The target is a fimbrial protein from Chitinimonas arctica: MPTFGKTCIAQADTWVPLYTAGAGKAPTFNLNMVNCSAGVVTVGFAIGTAGVTNGDRLEFNTPLDPAGQISNVLERTGIQMSAGESIYVRASAANVVDARAYGYED

The starting antibody Fv, numbered sequentially along each chain: VH: EVQLVQSGAEVKKPGSSVKVSCKASGGIFSELIISWVRQAPGQGLEWMGVIQHGVGWINYAQKFQGRVTITADESTSTAYMELSSLRSEDTAVYYCARRDLRNPPSHYWGQGTLVTVSS VL: NFMLTQPHSVSESPGKTVTISCTRSSGNIGLFEVQWYQQRPGSAPTTVIYENDERPSGVPDRFSGSIDSSSNSASLTISGLKTEDEADYYCQSVDSKTSSKVFGGGTKLTVL

Modelled complex:
């Protein structure tokens, strides 16, 4: 599956856009987030239009264990979105969480 | 029990430094985000900076960059804020506040530390 | 850099509802967390809303928070006002460029 977007999240506590579905597209995608640090972080994942509002959040303050521990990864699969929507990701600390969305675009 | 206990009030001369401590209890210290906020007499709240010791992340407000140093000591579960080159306008109550990463953010703030800068 | 603008003061009668606004000068408010703090005279602040609309344990459900992307603002709504709600209220959000937190100027709530 081609990558829609990837980033190391550079801003703490900020919804960072990862991908925006183009006009006429109805993507299905997987999301992977990994904590690369030696401490616990929280992560978030949302699909919204021009930002994140109530109802857009799919993951919210989900703790990820340090790198190398059992629960250091968030994986969500088979997620659908509509044209004009964006994938947003967020982390509690800067520069320690890698995020990737990949999938199939119609 | 969740607590933040700060060091006592200080009187300082201009040009000196102050180091305020904030001892956390309850929860796991490496999973806390500790923020520092000050309030001058009769004024609003002013954010100074933050530390997440567990991941090695520290961030300072631009206004205090170069004068503030925030550190932590995991063995004592204590965060520190040091402000150098003190001026009379640095007279304020200094608060620490905590966000627990595995629990919803608590409403827990330290009791405050009055720092008075006078000649 | 950006500013959060709050009204200097608001007042309302016991049992009524008040809304305190917090308008962000730049950047889409929907991308950033908004916290609300209550500070009674002589006391440390306490958190009444975090993450736009979440209440910490022990905060009454008559406190609610929301955001509005069209006005680029956050709101703290207090229903069933009580005299004990008389306090200063501060909003806080984050700067995307620096990840720094910024407080609003504060709003004095008077319960008449």
């Amino acid at each position: 599956m081609p990558t829609f977007g990837k980033t190391c999240i550079a801003q703490a506590d900020t919804w960072v856009p990862l991908y925006t579905a183009g006009a006429g597209k109805a993507p299905t995608f997987n999301l992977n987030m990994v904590n690369c640090s030696a401490g616990v972080v929280t992560v978030g994942f949302a699909i919204g239009t021009a930002g994140v509002t109530n109802g857009d959040r799919l993951e919210f303050n989900t703790p990820l264990d340090p790198a190398g521990q059992i629960s250091n990864v968030l994986e969500r699969t088979g997620i659908q979105m509509s044209a004009g929507e964006s994938i947003y990701v967020r982390a509690s600390a800067a520069n320690v969480v890698d995020a990737r969305a990949y999938g199939y675009e119609d | 029990e969740v607590q933040l206990v700060q060091s006592g009030a200080e009187v300082k001369k201009p040009g000196s430094s102050v180091k305020v401590s904030c001892k956390a209890s309850g929860g796991i210290f490496s999973e806390l985000i500790i923020s520092w906020v000050r309030q001058a007499p009769g004024q609003g709240l002013e954010w100074m900076g933050v530390i997440q010791h567990g991941v090695g992340w520290i961030n300072y407000a631009q206004k205090f960059q170069g004068r503030v140093t925030i550190t932590a000591d995991e063995s004592t579960s204590t965060a520190y804020m040091e402000l150098s080159s003190l001026r009379s306008e640095d007279t304020a109550v200094y608060y620490c506040a905590r966000r627990d990463l595995r629990n919803p953010p608590s409403h827990y703030w330290g009791q405050g530390t009055l720092v008075t800068v006078s000649s | 850099n950006f500013m959060l603008t709050q009204p200097h003061s608001v007042s309302e009668s016991p049992g009524k509802t008040v809304t305190i606004s917090c308008t962000r000068s730049s950047g889409n408010i929907g991308l950033f967390e908004v916290q609300w703090y209550q500070q009674r005279p002589g006391s440390a602040p306490t958190t009444v809303i975090y993450e736009n609309d979440e209440r910490p344990s022990g905060v009454p459900d008559r406190f609610s928070g929301s955001i509005d992307s069209s006005s680029n603002s956050a709101s703290l709504t207090i229903s069933g006002l009580k005299t004990e709600d008389e306090a200063d209220y501060y909003c806080q959000s984050v700067d995307s460029k620096t990840s720094s937190k910024v407080f609003g100027g504060g709003t004095k709530l008077t319960v008449l």

Nothing here is measured; every structure and outcome is a computed prediction.

The first trial is light-chain Asn28His, and its predicted binding is on par with that of the starting design, which remains the current lead. Asn28, in CDR-L1, hydrogen bonds to the backbone of target Ala50, while histidine finds no lasting contact. That bond appears dispensable.

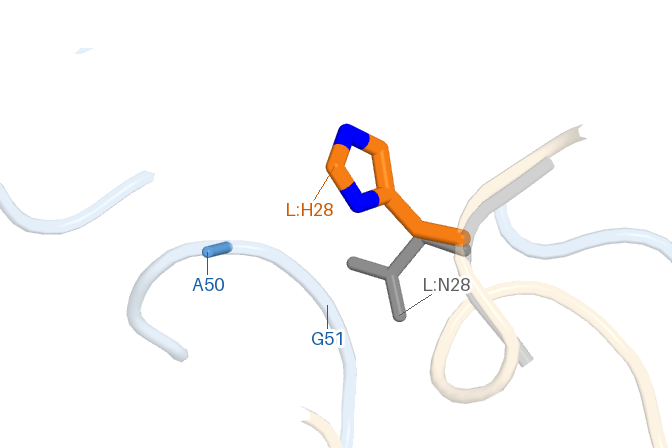
Light-chain Asn28His, with the old side chain in gray, the new one in orange, and target Ala50 and Gly51 in blue. Here and below, any dashes link polar atoms that lie close in one sampled model; a bond that most other predictions lack is treated as absent in the text.

Following heavy-chain Trp57Ile/light-chain Leu31Thr, the target is expected to be bound about as well as by the current lead. In CDR-H2, Trp57 lies against target Ala12, Ala93 and Ala94, whereas isoleucine only grazes the latter pair. In CDR-L1, threonine gives up leucine's packing against target Trp15, Gly51 and Tyr88 but keeps the backbone hydrogen bond to Trp15. The contacts don't explain why so much lost packing is tolerated.

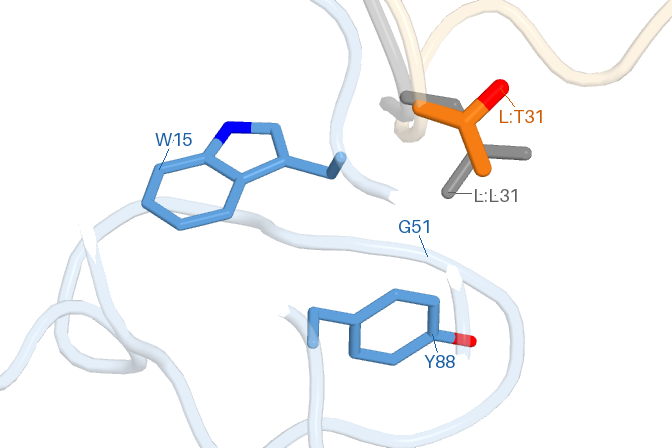
Light-chain Leu31Thr beside target Trp15, Gly51 and Tyr88.

The binder bearing heavy-chain Arg102Ala/light-chain Lys101His performs like the current lead in the prediction. These CDR3 residues lose their salt bridges to target Asp65 and Asp13, respectively, and neither replacement makes a steady contact. Either the bridges contribute little, or new contacts, such as heavy-chain Leu101 against target Val41, compensate.

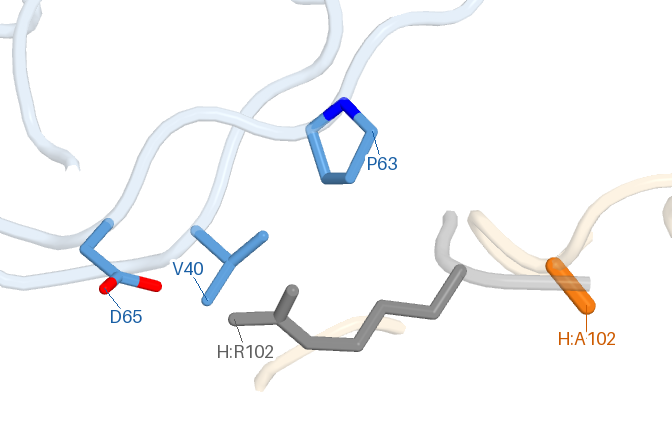
Heavy-chain Arg102Ala with target Val40, Pro63 and Asp65.

Following light-chain Ser96Gly, the binder is predicted to hold the target more tightly, and it becomes the current lead. Serine at this CDR-L3 position only brushes target Gln11, and glycine only brushes Gln11 and Thr14, so direct contacts don't account for the gain. Glycine may let the loop adopt a more comfortable backbone conformation.

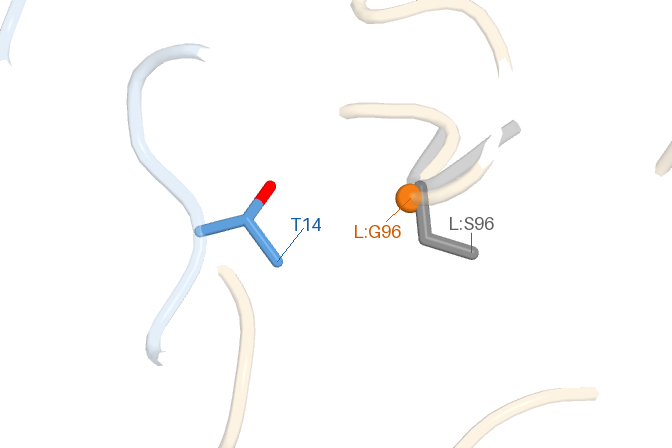
Light-chain Ser96Gly near target Thr14.

Checked computationally, light-chain Leu31Asp/Gly96Asp looks like a large downgrade. Asp31 keeps the backbone bond to target Trp15 but loses the packing against Trp15, Gly51 and Tyr88, while Asp96 picks up a backbone hydrogen bond to target Gln11. Threonine at 31 sheds the same packing without evident cost, so the added negative charge is the likelier problem, though the blame can't be assigned to either position.

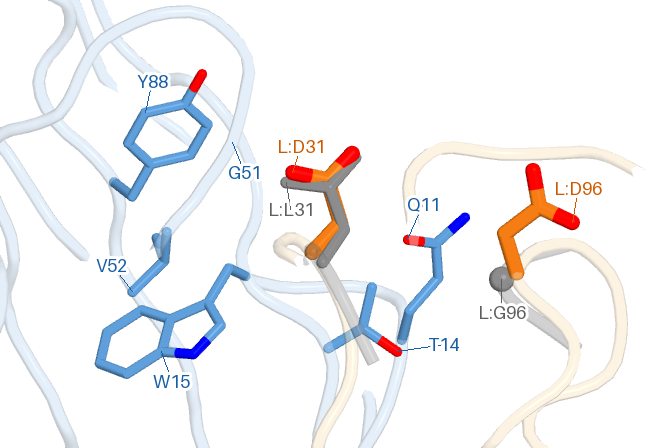
Light-chain Leu31Asp/Gly96Asp among target Gln11, Thr14, Trp15 and Tyr88.

My reading of the prediction is that heavy-chain Gln52Leu/light-chain Phe32His strengthens binding, so both substitutions join the current lead. In CDR-H2, leucine trades a hydrogen bond to the backbone of target Val40 for glancing contacts. In CDR-L1, histidine rests on target Thr14 as phenylalanine does, and adds hydrogen bonds to Thr14 and the Asp13 backbone. Elsewhere, heavy-chain Val55 and Leu101 gain contact with target Val41, and light-chain Glu51 loses its salt bridge to target Arg90. A polar ring plausibly suits the Thr14 site, but neither substitution is tested alone.

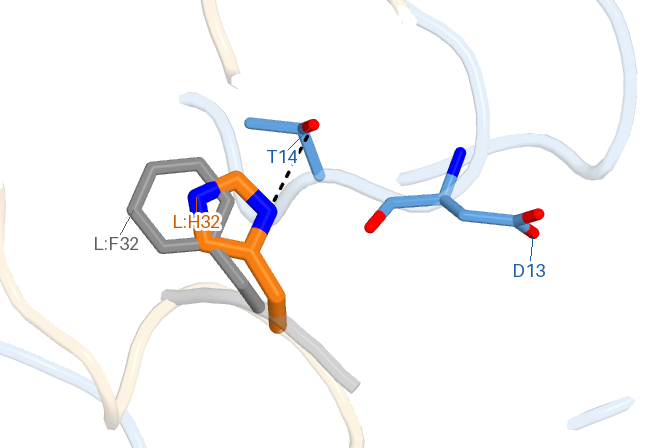
Light-chain Phe32His next to target Asp13 and Thr14.

Next comes the light-chain Gly30Leu variant, whose computed binding is stronger than that of the current lead, so it takes over. In the preceding design, this CDR-L1 glycine only skims target Trp15 and Val52. Leucine settles against target Gly51 and Thr53 and makes the backbone hydrogen bond with Val52 also seen in the starting design. The side chain probably buries extra surface and steadies that pairing.

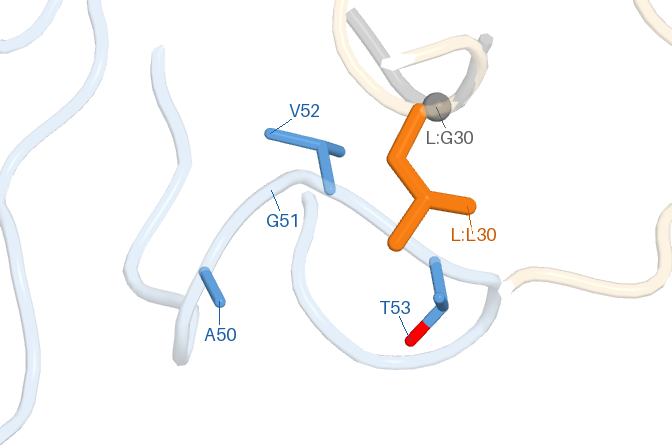
Light-chain Gly30Leu along target Ala50, Gly51, Val52 and Thr53.

With heavy-chain Arg102Leu, the target is predicted to be bound as well as by the current lead, which stays. By now this CDR-H3 arginine sits only loosely near target Val40, Pro63 and Asp65. Leucine makes a nonpolar contact with Pro63, but neighbouring heavy-chain Leu101 loses its contact with Val40, perhaps an even trade.

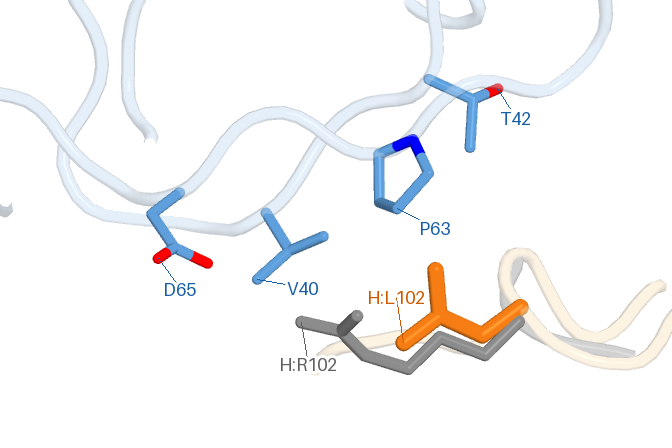
Heavy-chain Arg102Leu with target Val40, Thr42, Pro63 and Asp65.

The binder carrying light-chain Asn28Trp is modelled as matching the current lead and is not kept. Tryptophan leans on target Ala50 in place of hydrogen bonding to its backbone, and the nearby light-chain leucines gain some packing. Taken with the histidine result, this suggests a permissive position.

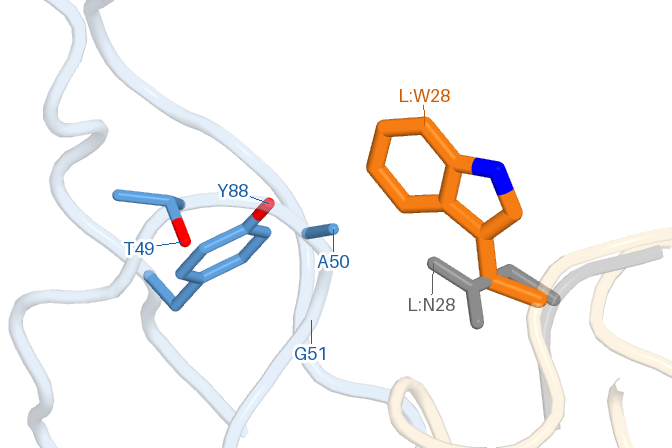
Light-chain Asn28Trp near target Thr49, Ala50, Gly51 and Tyr88.

After light-chain Glu51Gln/Val94Leu, the binder is expected to grip the target less tightly than the current lead. In CDR-L2, glutamine stays against target Phe60 but loses the hydrogen bond to Asn61. In CDR-L3, leucine presses on target Asp13, which valine hardly reaches. Hydrogen bonds from light-chain Leu30 to target Val52 and from light-chain Glu33 to target Trp15 also disappear. The lost charge, the added bulk or both may be unseating the light chain.

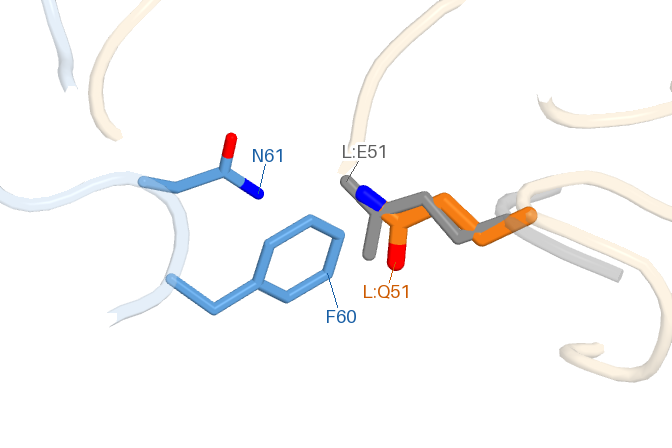
Light-chain Glu51Gln beside target Phe60 and Asn61.

In the calculation, light-chain Gly96Asn looks like a wash, so glycine stays. Asparagine, like glycine, only brushes target Gln11. Both residues readily adopt unusual turn conformations, which would fit a role for loop shape here, although that remains an inference.

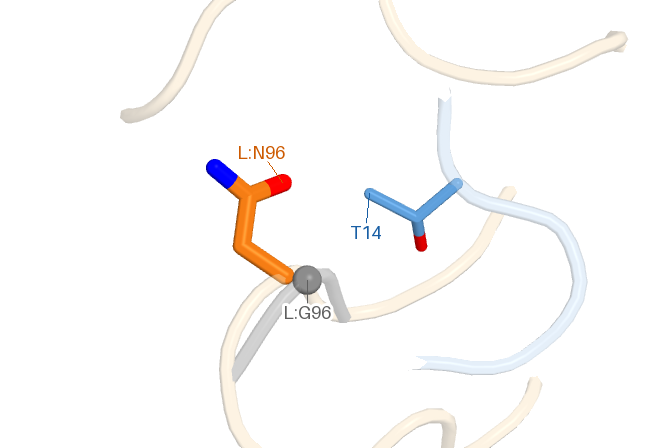
Light-chain Gly96Asn near target Thr14.

My expectation from the modelling is that light-chain Leu31Phe leaves binding unchanged, and leucine is retained. Phenylalanine preserves the backbone bond to target Trp15 and the contact with Tyr88, and also reaches Gly51. There seems to be room for a ring but no reward for it.

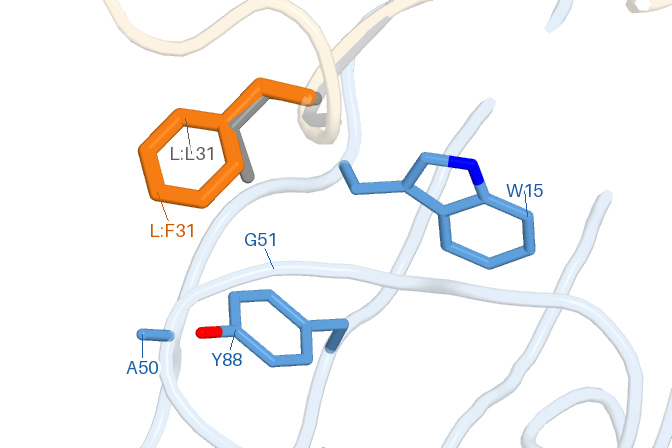
Light-chain Leu31Phe among target Trp15, Ala50, Gly51 and Tyr88.

For the heavy-chain Ile33Tyr/light-chain Leu31Ile variant, predicted binding is weaker than that of the current lead. In CDR-H1, Ile33 scarcely meets target Ser92, whereas tyrosine lies against it and hydrogen bonds to its side chain and backbone. Light-chain Ile31 keeps its backbone bond but shifts its packing from target Tyr88 to Trp15. The contacts don't explain the loss or say which substitution causes it, and they show that extra hydrogen bonds are no guarantee of a gain.

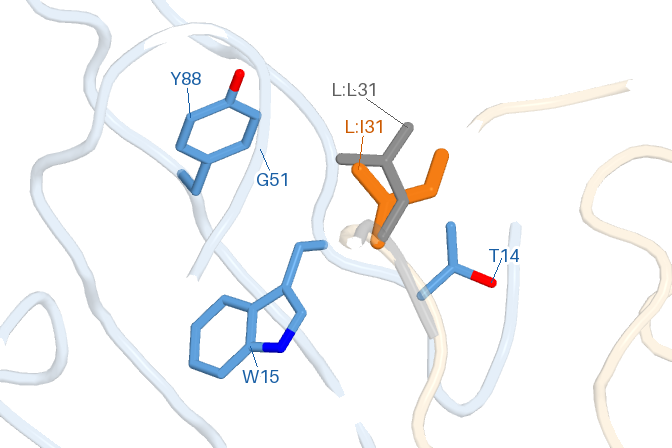
Light-chain Leu31Ile with target Thr14, Trp15, Gly51 and Tyr88.

Following heavy-chain Pro105Thr/light-chain His32Tyr, the target is computed to be bound about as well as by the current lead, and neither substitution is kept. Position 105, in CDR-H3, has no stable contact with either residue. Tyr32 still rests on target Thr14 but lacks histidine's hydrogen bonds. Salt bridges return between light-chain Glu51 and target Arg90 and between light-chain Lys101 and target Asp13, which may offset that loss.

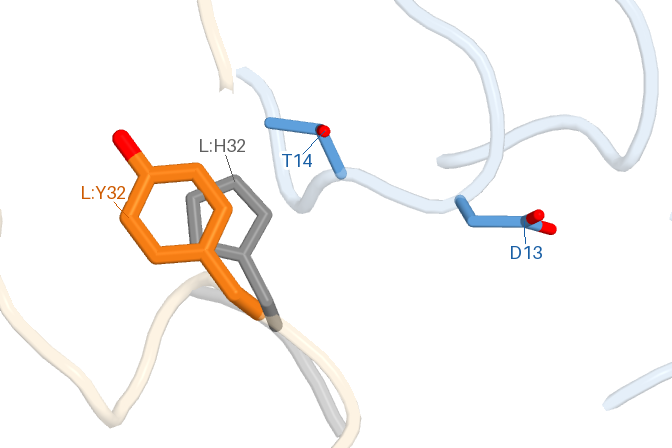
Light-chain His32Tyr next to target Asp13 and Thr14.

The binder with heavy-chain Val55Ile is predicted to perform like the current lead, so valine remains. Isoleucine extends this CDR-H2 contact from target Ser37 and Gly39 to Val41 and Val96, but heavy-chain Gly54 loses its backbone bond with target Gly39. The two effects may cancel.

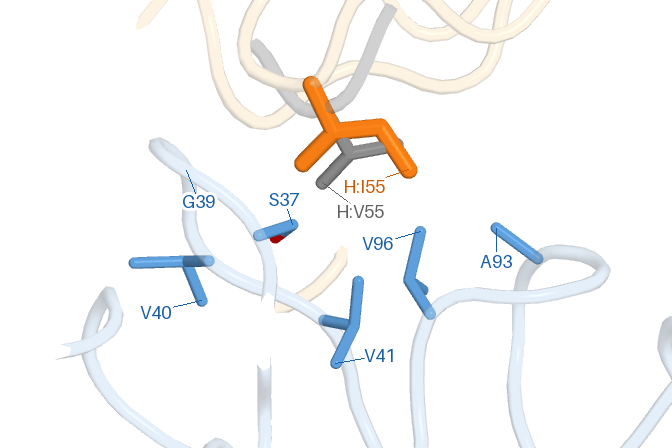
Heavy-chain Val55Ile among target Ser37, Gly39, Val41 and Val96.

Following light-chain Glu33Lys, the binder is predicted to bind far less tightly than the current lead. This CDR-L1 glutamate forms a salt bridge with target Arg90, hydrogen bonds to Trp15 and lies against Phe60. The lysine variant cannot be placed reliably on the target, so its contacts are unknown. Most likely the charge reversal turns attraction to Arg90 into repulsion and removes a hydrogen bond acceptor as well.

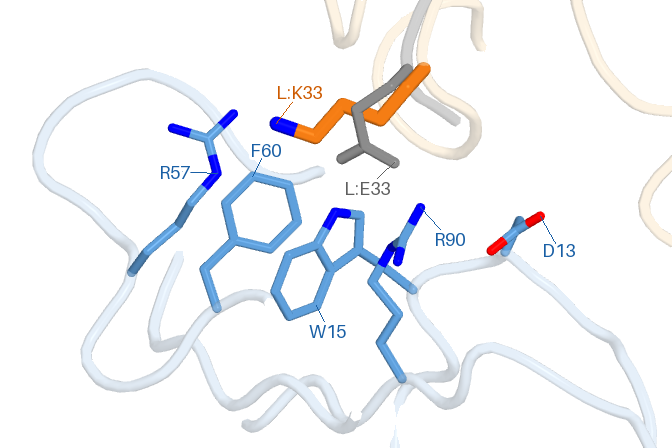
Light-chain Glu33Lys laid onto the earlier design's pose, with target Asp13, Trp15, Arg57, Phe60 and Arg90.

The best design overall carries heavy-chain Gln52Leu and light-chain Gly30Leu/Phe32His/Ser96Gly. It is predicted to bind far better than the start, with a confidently modelled interface.

Its sequence is: VH: EVQLVQSGAEVKKPGSSVKVSCKASGGIFSELIISWVRQAPGQGLEWMGVILHGVGWINYAQKFQGRVTITADESTSTAYMELSSLRSEDTAVYYCARRDLRNPPSHYWGQGTLVTVSS VL: NFMLTQPHSVSESPGKTVTISCTRSSGNILLHEVQWYQQRPGSAPTTVIYENDERPSGVPDRFSGSIDSSSNSASLTISGLKTEDEADYYCQSVDGKTSSKVFGGGTKLTVL

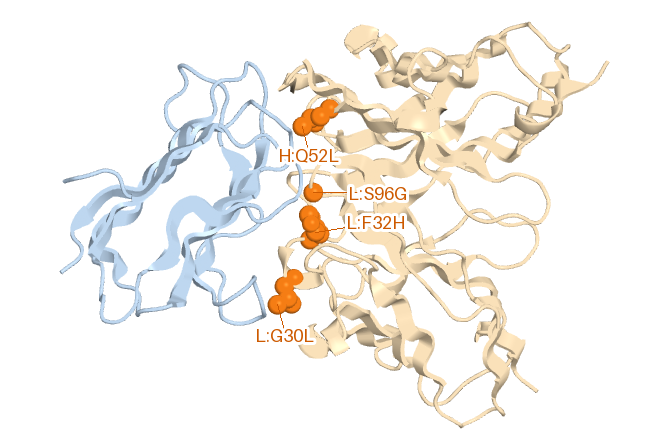
The final complex, with the target in pale blue, the binder in pale orange and the side chains that differ from the start as orange spheres.

For this target, the predictions favor an interface built around light-chain CDR-L1. That means glutamate at 33 facing target Arg90, leucine at 30 against target Gly51 and Thr53, and backbone pairing from 30 and 31 to target Val52 and Trp15. Light-chain 32 suits a ring over target Thr14, with histidine favored together with heavy-chain Leu52 and tyrosine apparently acceptable. Light-chain 31 takes leucine or phenylalanine beside target Tyr88, and light-chain 96 does best with glycine or asparagine. Light-chain Glu51, at target Phe60 and Asn61, and light-chain Val94 are safest left alone.

The heavy chain supplies mostly nonpolar contacts through Val55, Trp57 and Leu101, and tolerates the substitutions tried at 55, 57, 102 and 105, as does light-chain 28. Above all, the predictions disfavor lysine at light-chain 33 and paired aspartates at light-chain 31 and 96, followed by light-chain Glu51Gln/Val94Leu and heavy-chain Ile33Tyr/light-chain Leu31Ile.